Target (endolysin): MGNRAKLSAAMLALMAAGASAPTLMDQFLDEKEGNSLTAYRDGSQGIWTICRGATRIDGKPVTQGMKLTKAKCDQVNAIERDKALAWVDRNIHVPLTPPQKVGIASFCPYNIGPGKCFPSTFYQRINAGDRKGACEAIRWWIKDGGKDCRVRSNNCYGQVTRRDQESALTCWGIDQ

Starting minibinder, 75 residues: MSDEEVKKIFAKALKKGIKDEKERKKLEKIFDIEELKEVLKIFSKFLKKNGIKNSPERIEKAFIKFLELVLENRQ

Co-folded model of the target and the binder:
């Protein structure tokens, strides 16, 4: 379990330095979503995307060749980051450290979405104070289009890694 | 920061912060010099961005904590 939950050296360094939840969230989401100043597509049929996964900028679809400044992408990314962190502050009723906020914010509102999170076993367990059980429930979310991402030939093992890392963050330091 | 300075900081942090010899040996094998330089750059950049005095003592304390987290993350 621990070997699959390896956080990056950059994440661990920021955590050791006492970085705030927004700072940790930026690092983690850059690792998981990418962050590009120039529009890109995931595959030949993917939607044009920029920054940390934005498909619309100022209400307009991202198009081929779009390029933004770092300041503009930072602004766009901060809006979505802060929405996710604010969701956690409003909806998770147990005390959380910055790493724990990031694990939950990435998993629940940012990645699977509030609509899937509210009825989940994770949500029930975390708000009941069952932190270990909540972190285990995060790791169950490993399907992509109905396919089990633990099966290497399904080409989505990165989702298993992401859930393990979100679980590790969410329960960071509770045994200490 | 020179390779020699980085090696000295790492060696001192291991001796001061990681008491178990087996754990120190494991940590010595995990990182190459370039990874250690990147970690120290993160500490310096973070401290500077937040207006915190970038002292050798604060860097060492952060580095020891980082090594502890690496062990915790790897079990």
């Amino acid at each position: 379990m621990g070997n699959r939950a390896k956080l990056s050296a950059a994440m661990l360094a920021l955590m050791a330095a006492g970085a705030s939840a927004p700072t940790l969230m930026d690092q983690f989401l850059d690792e998981k979503e990418g962050n590009s100043l120039t529009a890109y597509r995931d595959g030949s049929q993917g939607i044009w995307t920029i920054c940390r996964g934005a498909t619309r900028i100022d209400g307009k679809p991202v198009t081929q060749g779009m390029k933004l400044t770092k300041a503009k992408c930072d602004q766009v990314n901060a809006i979505e980051r802060d929405k996710a962190l604010a969701w956690v502050d409003r909806n998770i009723h147990v005390p959380l450290t910055p790493p724990q906020k990031v694990g939950i914010a990435s998993f629940c509102p940012y990645n699977i979405g509030p609509g899937k999170c509210f009825p989940s076993t994770f949500y029930q367990r975390i708000n009941a104070g069952d932190r270990k059980g909540a972190c285990e429930a995060i790791r169950w979310w490993i399907k992509d289009g109905g396919k089990d991402c633990r099966v290497r030939s399904n080409n989505c093992y990165g989702q298993v890694t992401r859930r393990d890392q979100e679980s590790a963050l969410t329960c960071w330091g509770i045994d200490q | 920061m020179s390779d020699e300075e980085v090696k000295k900081i790492f060696a001192k942090a291991l001796k001061k912060g990681i008491k178990d010899e087996k754990e120190r040996k494991k940590l010595e094998k995990i990182f190459d010099i370039e990874e250690l330089k990147e970690v120290l750059k993160i500490f310096s950049k973070f401290l500077k961005k937040n207006g915190i005095k970038n002292s050798p003592e604060r860097i060492e304390k952060a580095f020891i904590k980082f090594l502890e987290l690496v062990l915790e993350n790897r079990q």

The site was a largely nonpolar helical stretch of the target, A9 to A17, with flanking loop residues and W172. The binder met it with helices 3 and 4. All structures here were computed, and so was every verdict on whether binding rose, fell or held. Substitutions always refer to the binder.

## Step 1

F43V, F46W and K65P came first. F43 had rested on target A13 and A17, F46 on A17 and A19, and K65 on A16. According to the prediction, this variant bound far worse than the starting design, and no reliable complex emerged. Proline probably disrupted helix 4, though the size changes on helix 3 may also have hurt.

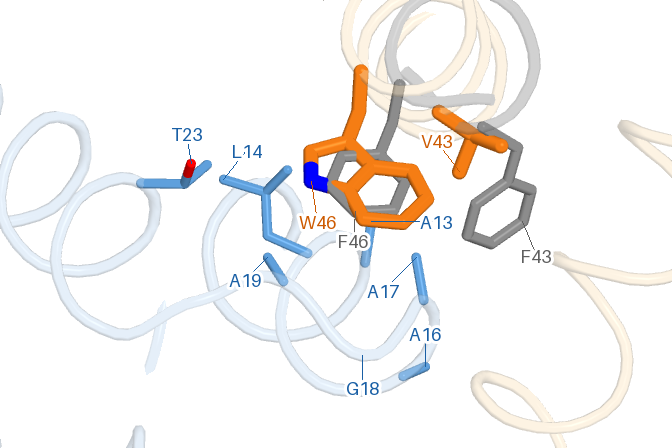
F46W and F43V near target A13, A17 and A19, with old side chains gray, new ones orange and target residues blue. These views use one predicted model apiece and draw its polar contacts as dashes; the text follows the consensus of the predictions, so the two can differ.

## Step 2

Next were I42Y, E72V and R74Y. I42 had touched target A10, A13 and L14, E72 had hydrogen-bonded to Q176, and R74 had sat near the like-charged K6. What these substitutions did, basically, was cut predicted binding sharply. Y42 kept only A10, V72 lost its partner and Y74 grazed R4. The tyrosine at 42 was perhaps too bulky to lie against the target helix.

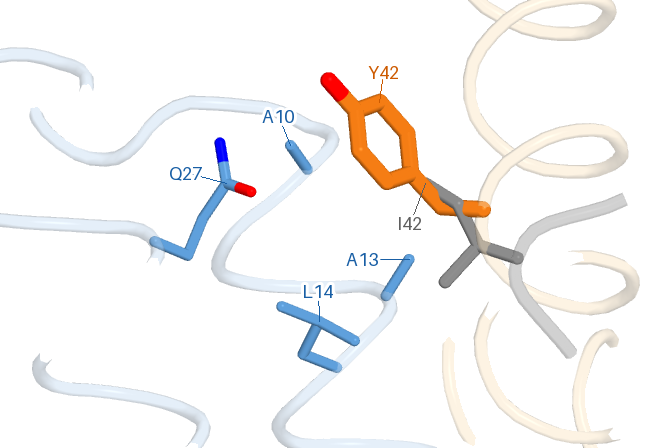
I42Y beside target A10, A13 and L14.

## Step 3

This step combined V39A, F43D and K65E. V39 had skimmed target A9 and A13, F43 had covered A13 and A17, and K65 had met A16. The computed outcome was a large loss of binding, with no convincing placement on the target. Both new carboxylates would have faced alanines, which cannot compensate a charge for losing its water.

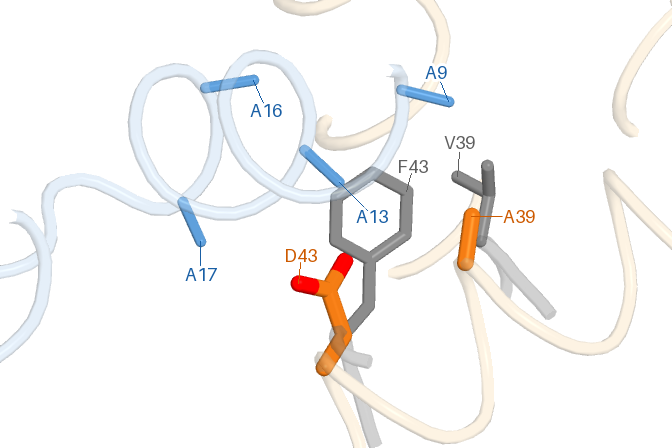
F43D and V39A overlaid on the earlier design's pose, by target A9, A13 and A17.

## Step 4

F43Y, F66G and E72P replaced F43 on target A13 and A17, F66 on A9, L12 and A13, and E72 on Q176. Compared with the starting design, they were predicted to reduce affinity greatly. The binding mode was left uncertain. Glycine removed a central ring, and both glycine and proline tend to destabilize helices.

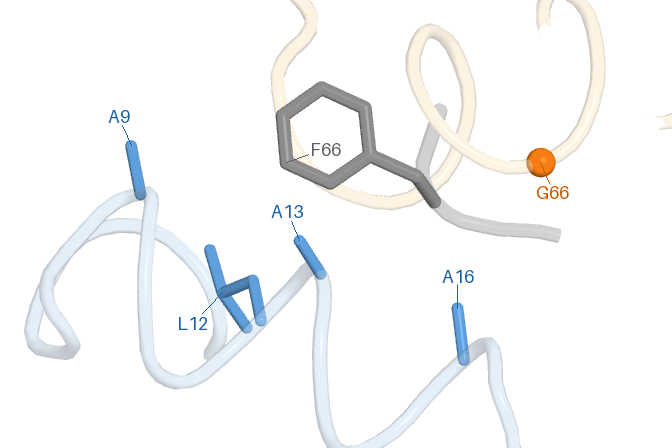
F66G opposite target A9, L12 and A13.

## Step 5

Here the substitutions were K7R, F43L, F46Y and E72I. Binder K7 had no lasting contact, F43 and F46 shared target A17, and E72 bonded to Q176. If these were made, binding would probably be improved, so all four entered the working design.

Y46 added target L14 and T23 to A17 and A19, L43 kept only A13, and I72 lay against W172, while R7 stayed off the interface. Broader packing at 46 and 72 plausibly outweighed the lost hydrogen bond.

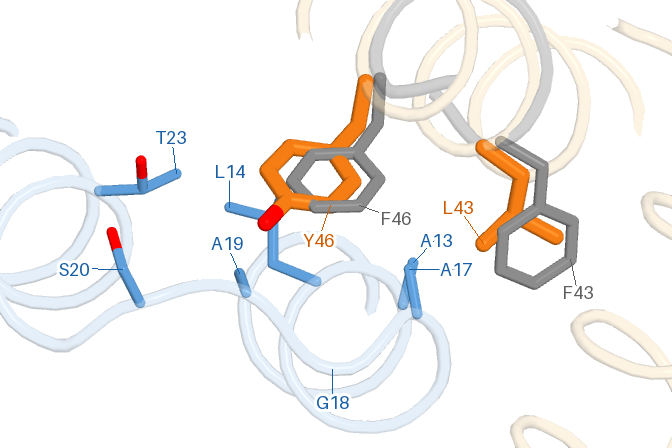
F46Y and F43L among target A13, L14, A17, A19 and T23.

## Step 6

K49E, A62L and K65R followed. K49 had made no steady contact, A62 had just brushed target A16, and K65 had leaned on it. The prediction had this variant binding better than the working design, and all three were carried forward.

L62 reached target A17, which position 43 had given up, and filling that space may explain the gain. R65 stayed on A16, E49 touched nothing consistently, and Y46 slipped off T23.

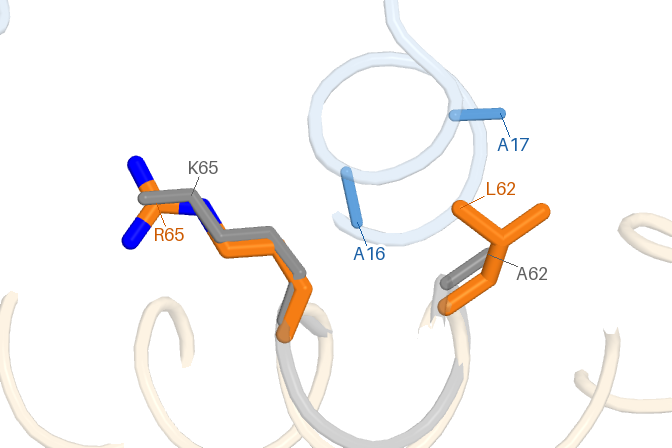
K65R and A62L next to target A16 and A17.

## Step 7

I42V, Y46L and L69Q altered I42 on target A10, A13 and L14, Y46 on L14, A17 and A19, and L69 on M15, A16 and W172. Their modelled effect was to reduce binding. V42 lost A13, L46 lost A17, and Q69 kept only A16. Binder I72 also left W172, and N73 lost its bond to A5. New contacts around A9 apparently could not offset the thinner packing.

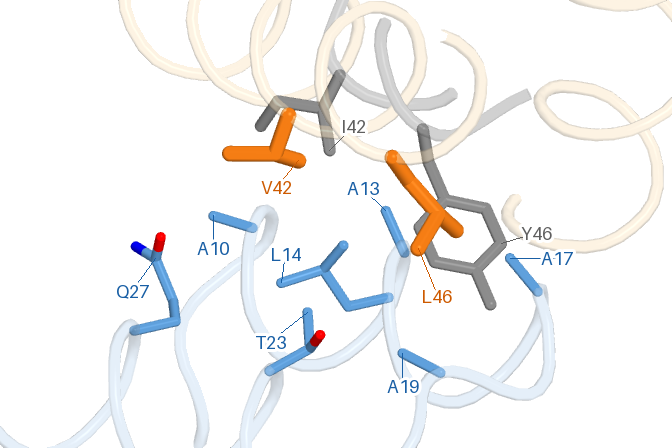
Y46L and I42V along target A10, A13, L14, A17 and A19.

## Step 8

Then came V39A, I42T and F66Y. V39 had been at the fringe of target A9 and A13, I42 on A10, A13 and L14, and F66 on A9, L12 and A13. The predicted outcome was a gain in binding, and this became the working design.

All three positions kept their partners, so their own contacts did not explain it. Elsewhere, binder E35 formed a salt bridge with target K6, and both E35 and E38 settled on A9. Smaller side chains at 39 and 42 may have let helix 3 sit closer.

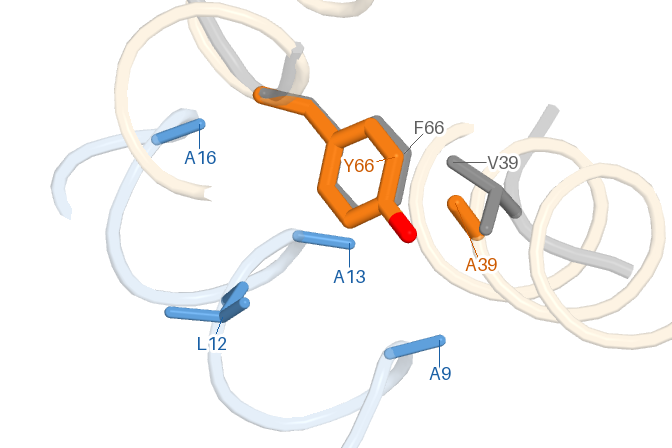
F66Y and V39A facing target A9, L12 and A13.

## Step 9

This step made E35N, Y66R and N73K. E35 had paired with target K6, Y66 had covered A9, L12 and A13, and N73 had hydrogen-bonded to the backbone of A5 and L7. Affinity was predicted to fall far below that of the working design, and no trustworthy complex was found. Removing an acid and adding positive charges near target R4 and K6 was probably unfavorable.

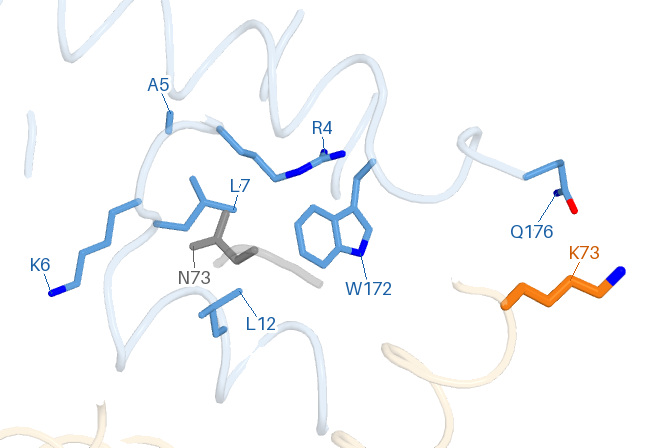
N73K superimposed on the earlier design's pose, near target A5, K6 and L7.

## Step 10

D3K, Y66F and N73F were tried together. Binder D3 had no stable contact, Y66 lay on target A9, L12 and A13, and N73 held the A5 to L7 loop. With these substitutions, binding would probably be compromised. F66 kept the same partners, but F73 abandoned the loop for W172 and Q176, and I72 lost W172. The likeliest cause was that phenylalanine cannot replace the amide's hydrogen bonds.

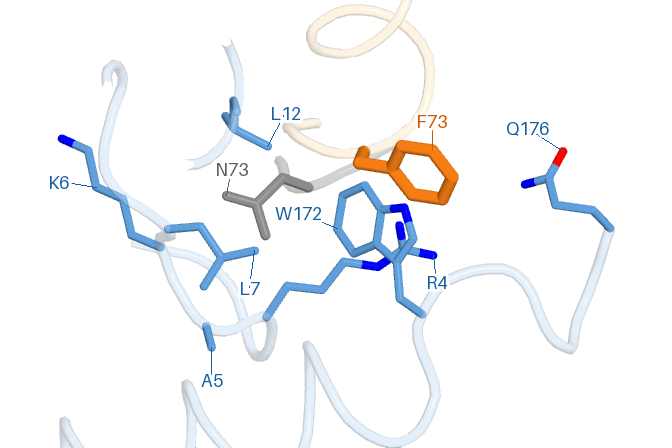
N73F with target A5, L7, W172 and Q176.

## Step 11

E38I, Y66R and R74K changed E38 on target A9, Y66 on A9, L12 and A13, and R74 against K6. According to the prediction, the variant bound far worse than the working design. I38 added A10, K74 lost contact, and N73 lost its bond to L7. R66 still reached the same residues, but presumably at the cost of burying a charge on a nonpolar patch.

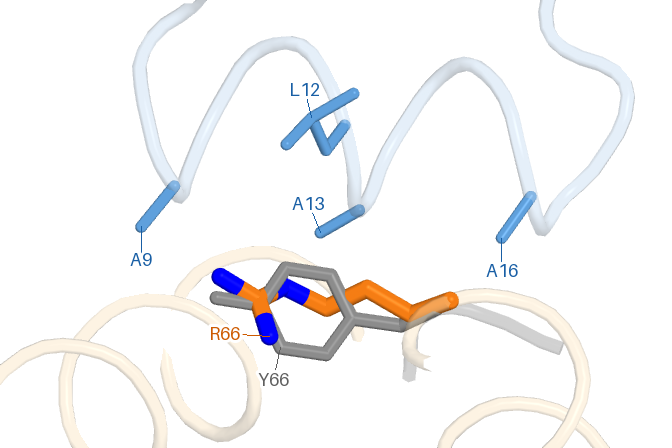
Y66R against target A9, L12 and A13.

## Step 12

The set here was E35M, L43I, R65I and Y66R. E35 had bridged to target K6, L43 had touched A13, R65 A16, and Y66 the patch around L12. What they did in the model was weaken binding severely, leaving no dependable pose. Every variant carrying R66 had fared very poorly, making it a suspect, though it was never tested alone.

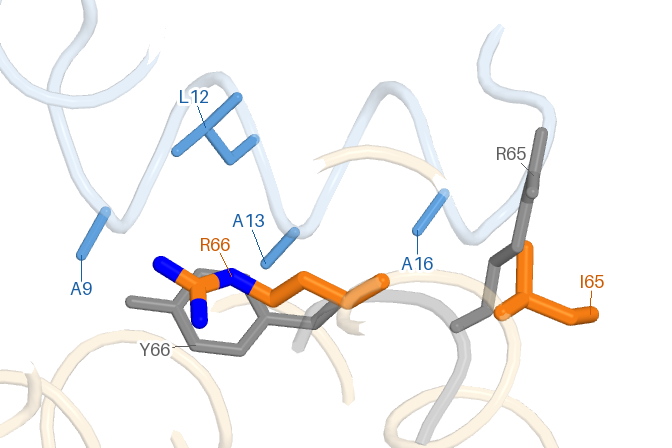
Y66R and R65I by target A9, L12, A13 and A16.

## Step 13

E38I, L69M and N73E replaced E38 on target A9, L69 on M15, A16 and W172, and N73 on the loop and L12. The computed outcome was no real change in binding, and the working design stayed. M69 kept leucine's partners and I38 added A10. E73 lost A5 and L12 but still hydrogen-bonded to the L7 backbone, so small gains and losses may have cancelled.

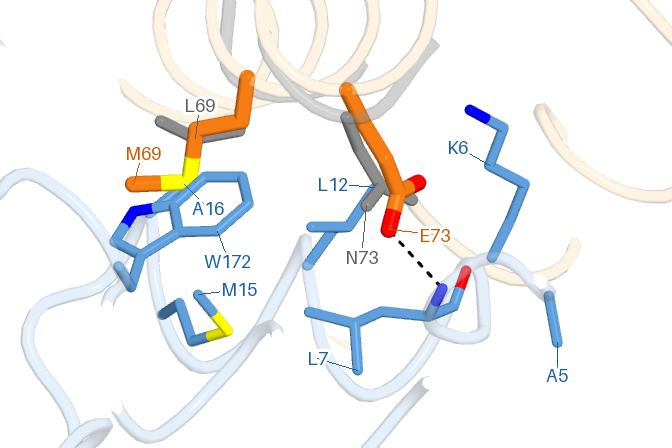
N73E and L69M around target L7, M15, A16 and W172.

## Step 14

This step introduced E38I, A39I, L43V and V70R. E38 had sat on target A9 and L43 on A13, while A39 had grazed both and V70 had grazed L12. Relative to the working design, they were predicted to lower affinity substantially. I38 again added A10 and R70 met L12, but I39 and V43 hardly reached A13, and binder E35 lost its salt bridge. Helix 3 may have shifted out of its seat.

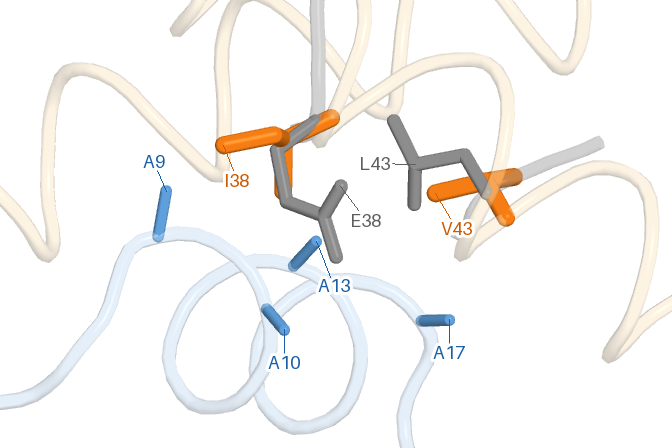
E38I and L43V alongside target A9, A10 and A13.

## Step 15

Y46D, L69I and N73L came next. Y46 had spanned target L14, A17, A19 and, once again, T23. L69 had touched M15, A16 and W172, and N73 had bonded to the loop. If these were made, binding would probably be badly compromised. D46 kept only L14, I69 traded M15 for L12, and L73 made no backbone bonds. Both ends of the interface seem to have loosened.

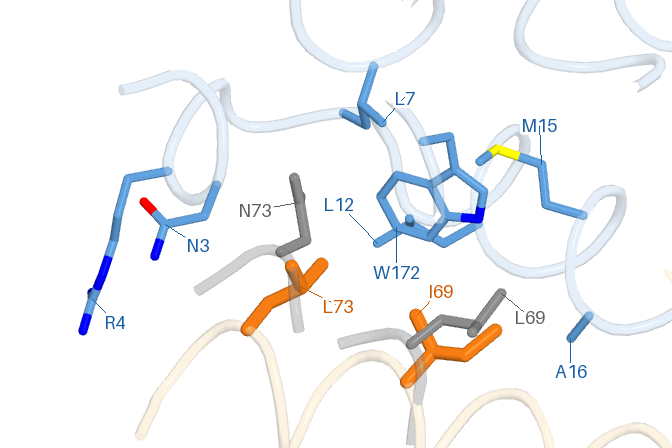
N73L and L69I near target L7, L12, M15 and W172.

## Step 16

E38V, Y46D and L62M changed E38 on target A9, Y46 on L14, A17, A19 and T23, and L62 on A17. The prediction put this variant's binding below the working design's. V38 added A10 and M62 kept A17, whereas D46 again touched only L14. That pointed to the missing ring as the main cost.

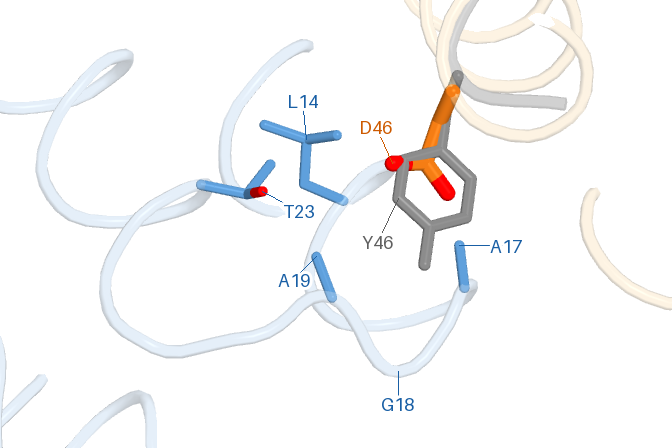
Y46D beside target L14, A17, A19 and T23.

## What the target wants

The best design came from step 8 and combined the substitutions of steps 5, 6 and 8. It was predicted to bind far better than the start, with a confidently modelled interface.

Final sequence: MSDEEVRKIFAKALKKGIKDEKERKKLEKIFDIEELKEALKTLSKYLKENGIKNSPERIEKLFIRYLELVLINRQ

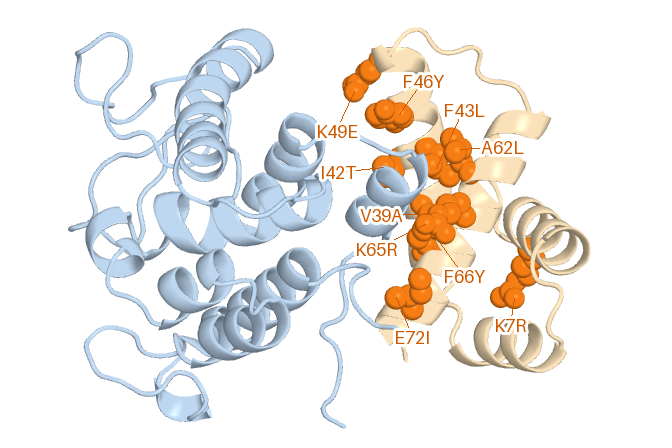
The final complex, with the target pale blue, the binder pale orange and side chains that differ from the start as orange spheres.

The predictions favored uncharged packing over the target's alanine-rich helix. On the binder, that meant an aromatic ring at 66 over target A9, L12 and A13, tyrosine at 46 across L14, A17 and A19, and leucines at 43 and 62. Compact residues suited 39 and 42. Near target W172, they favored leucine or methionine at 69 and isoleucine at 72.

At the target's loop, the models preferred polar partners: an acid at binder 35 for K6, and a side chain at 73 that could hydrogen-bond to the backbone, with asparagine retained and glutamate tolerated.

They argued against charges at 43, 46 or 66, a large ring at 42, nonpolar residues at 73, and proline or glycine in helix 4. Since substitutions always came in groups, each of these preferences remains an inference.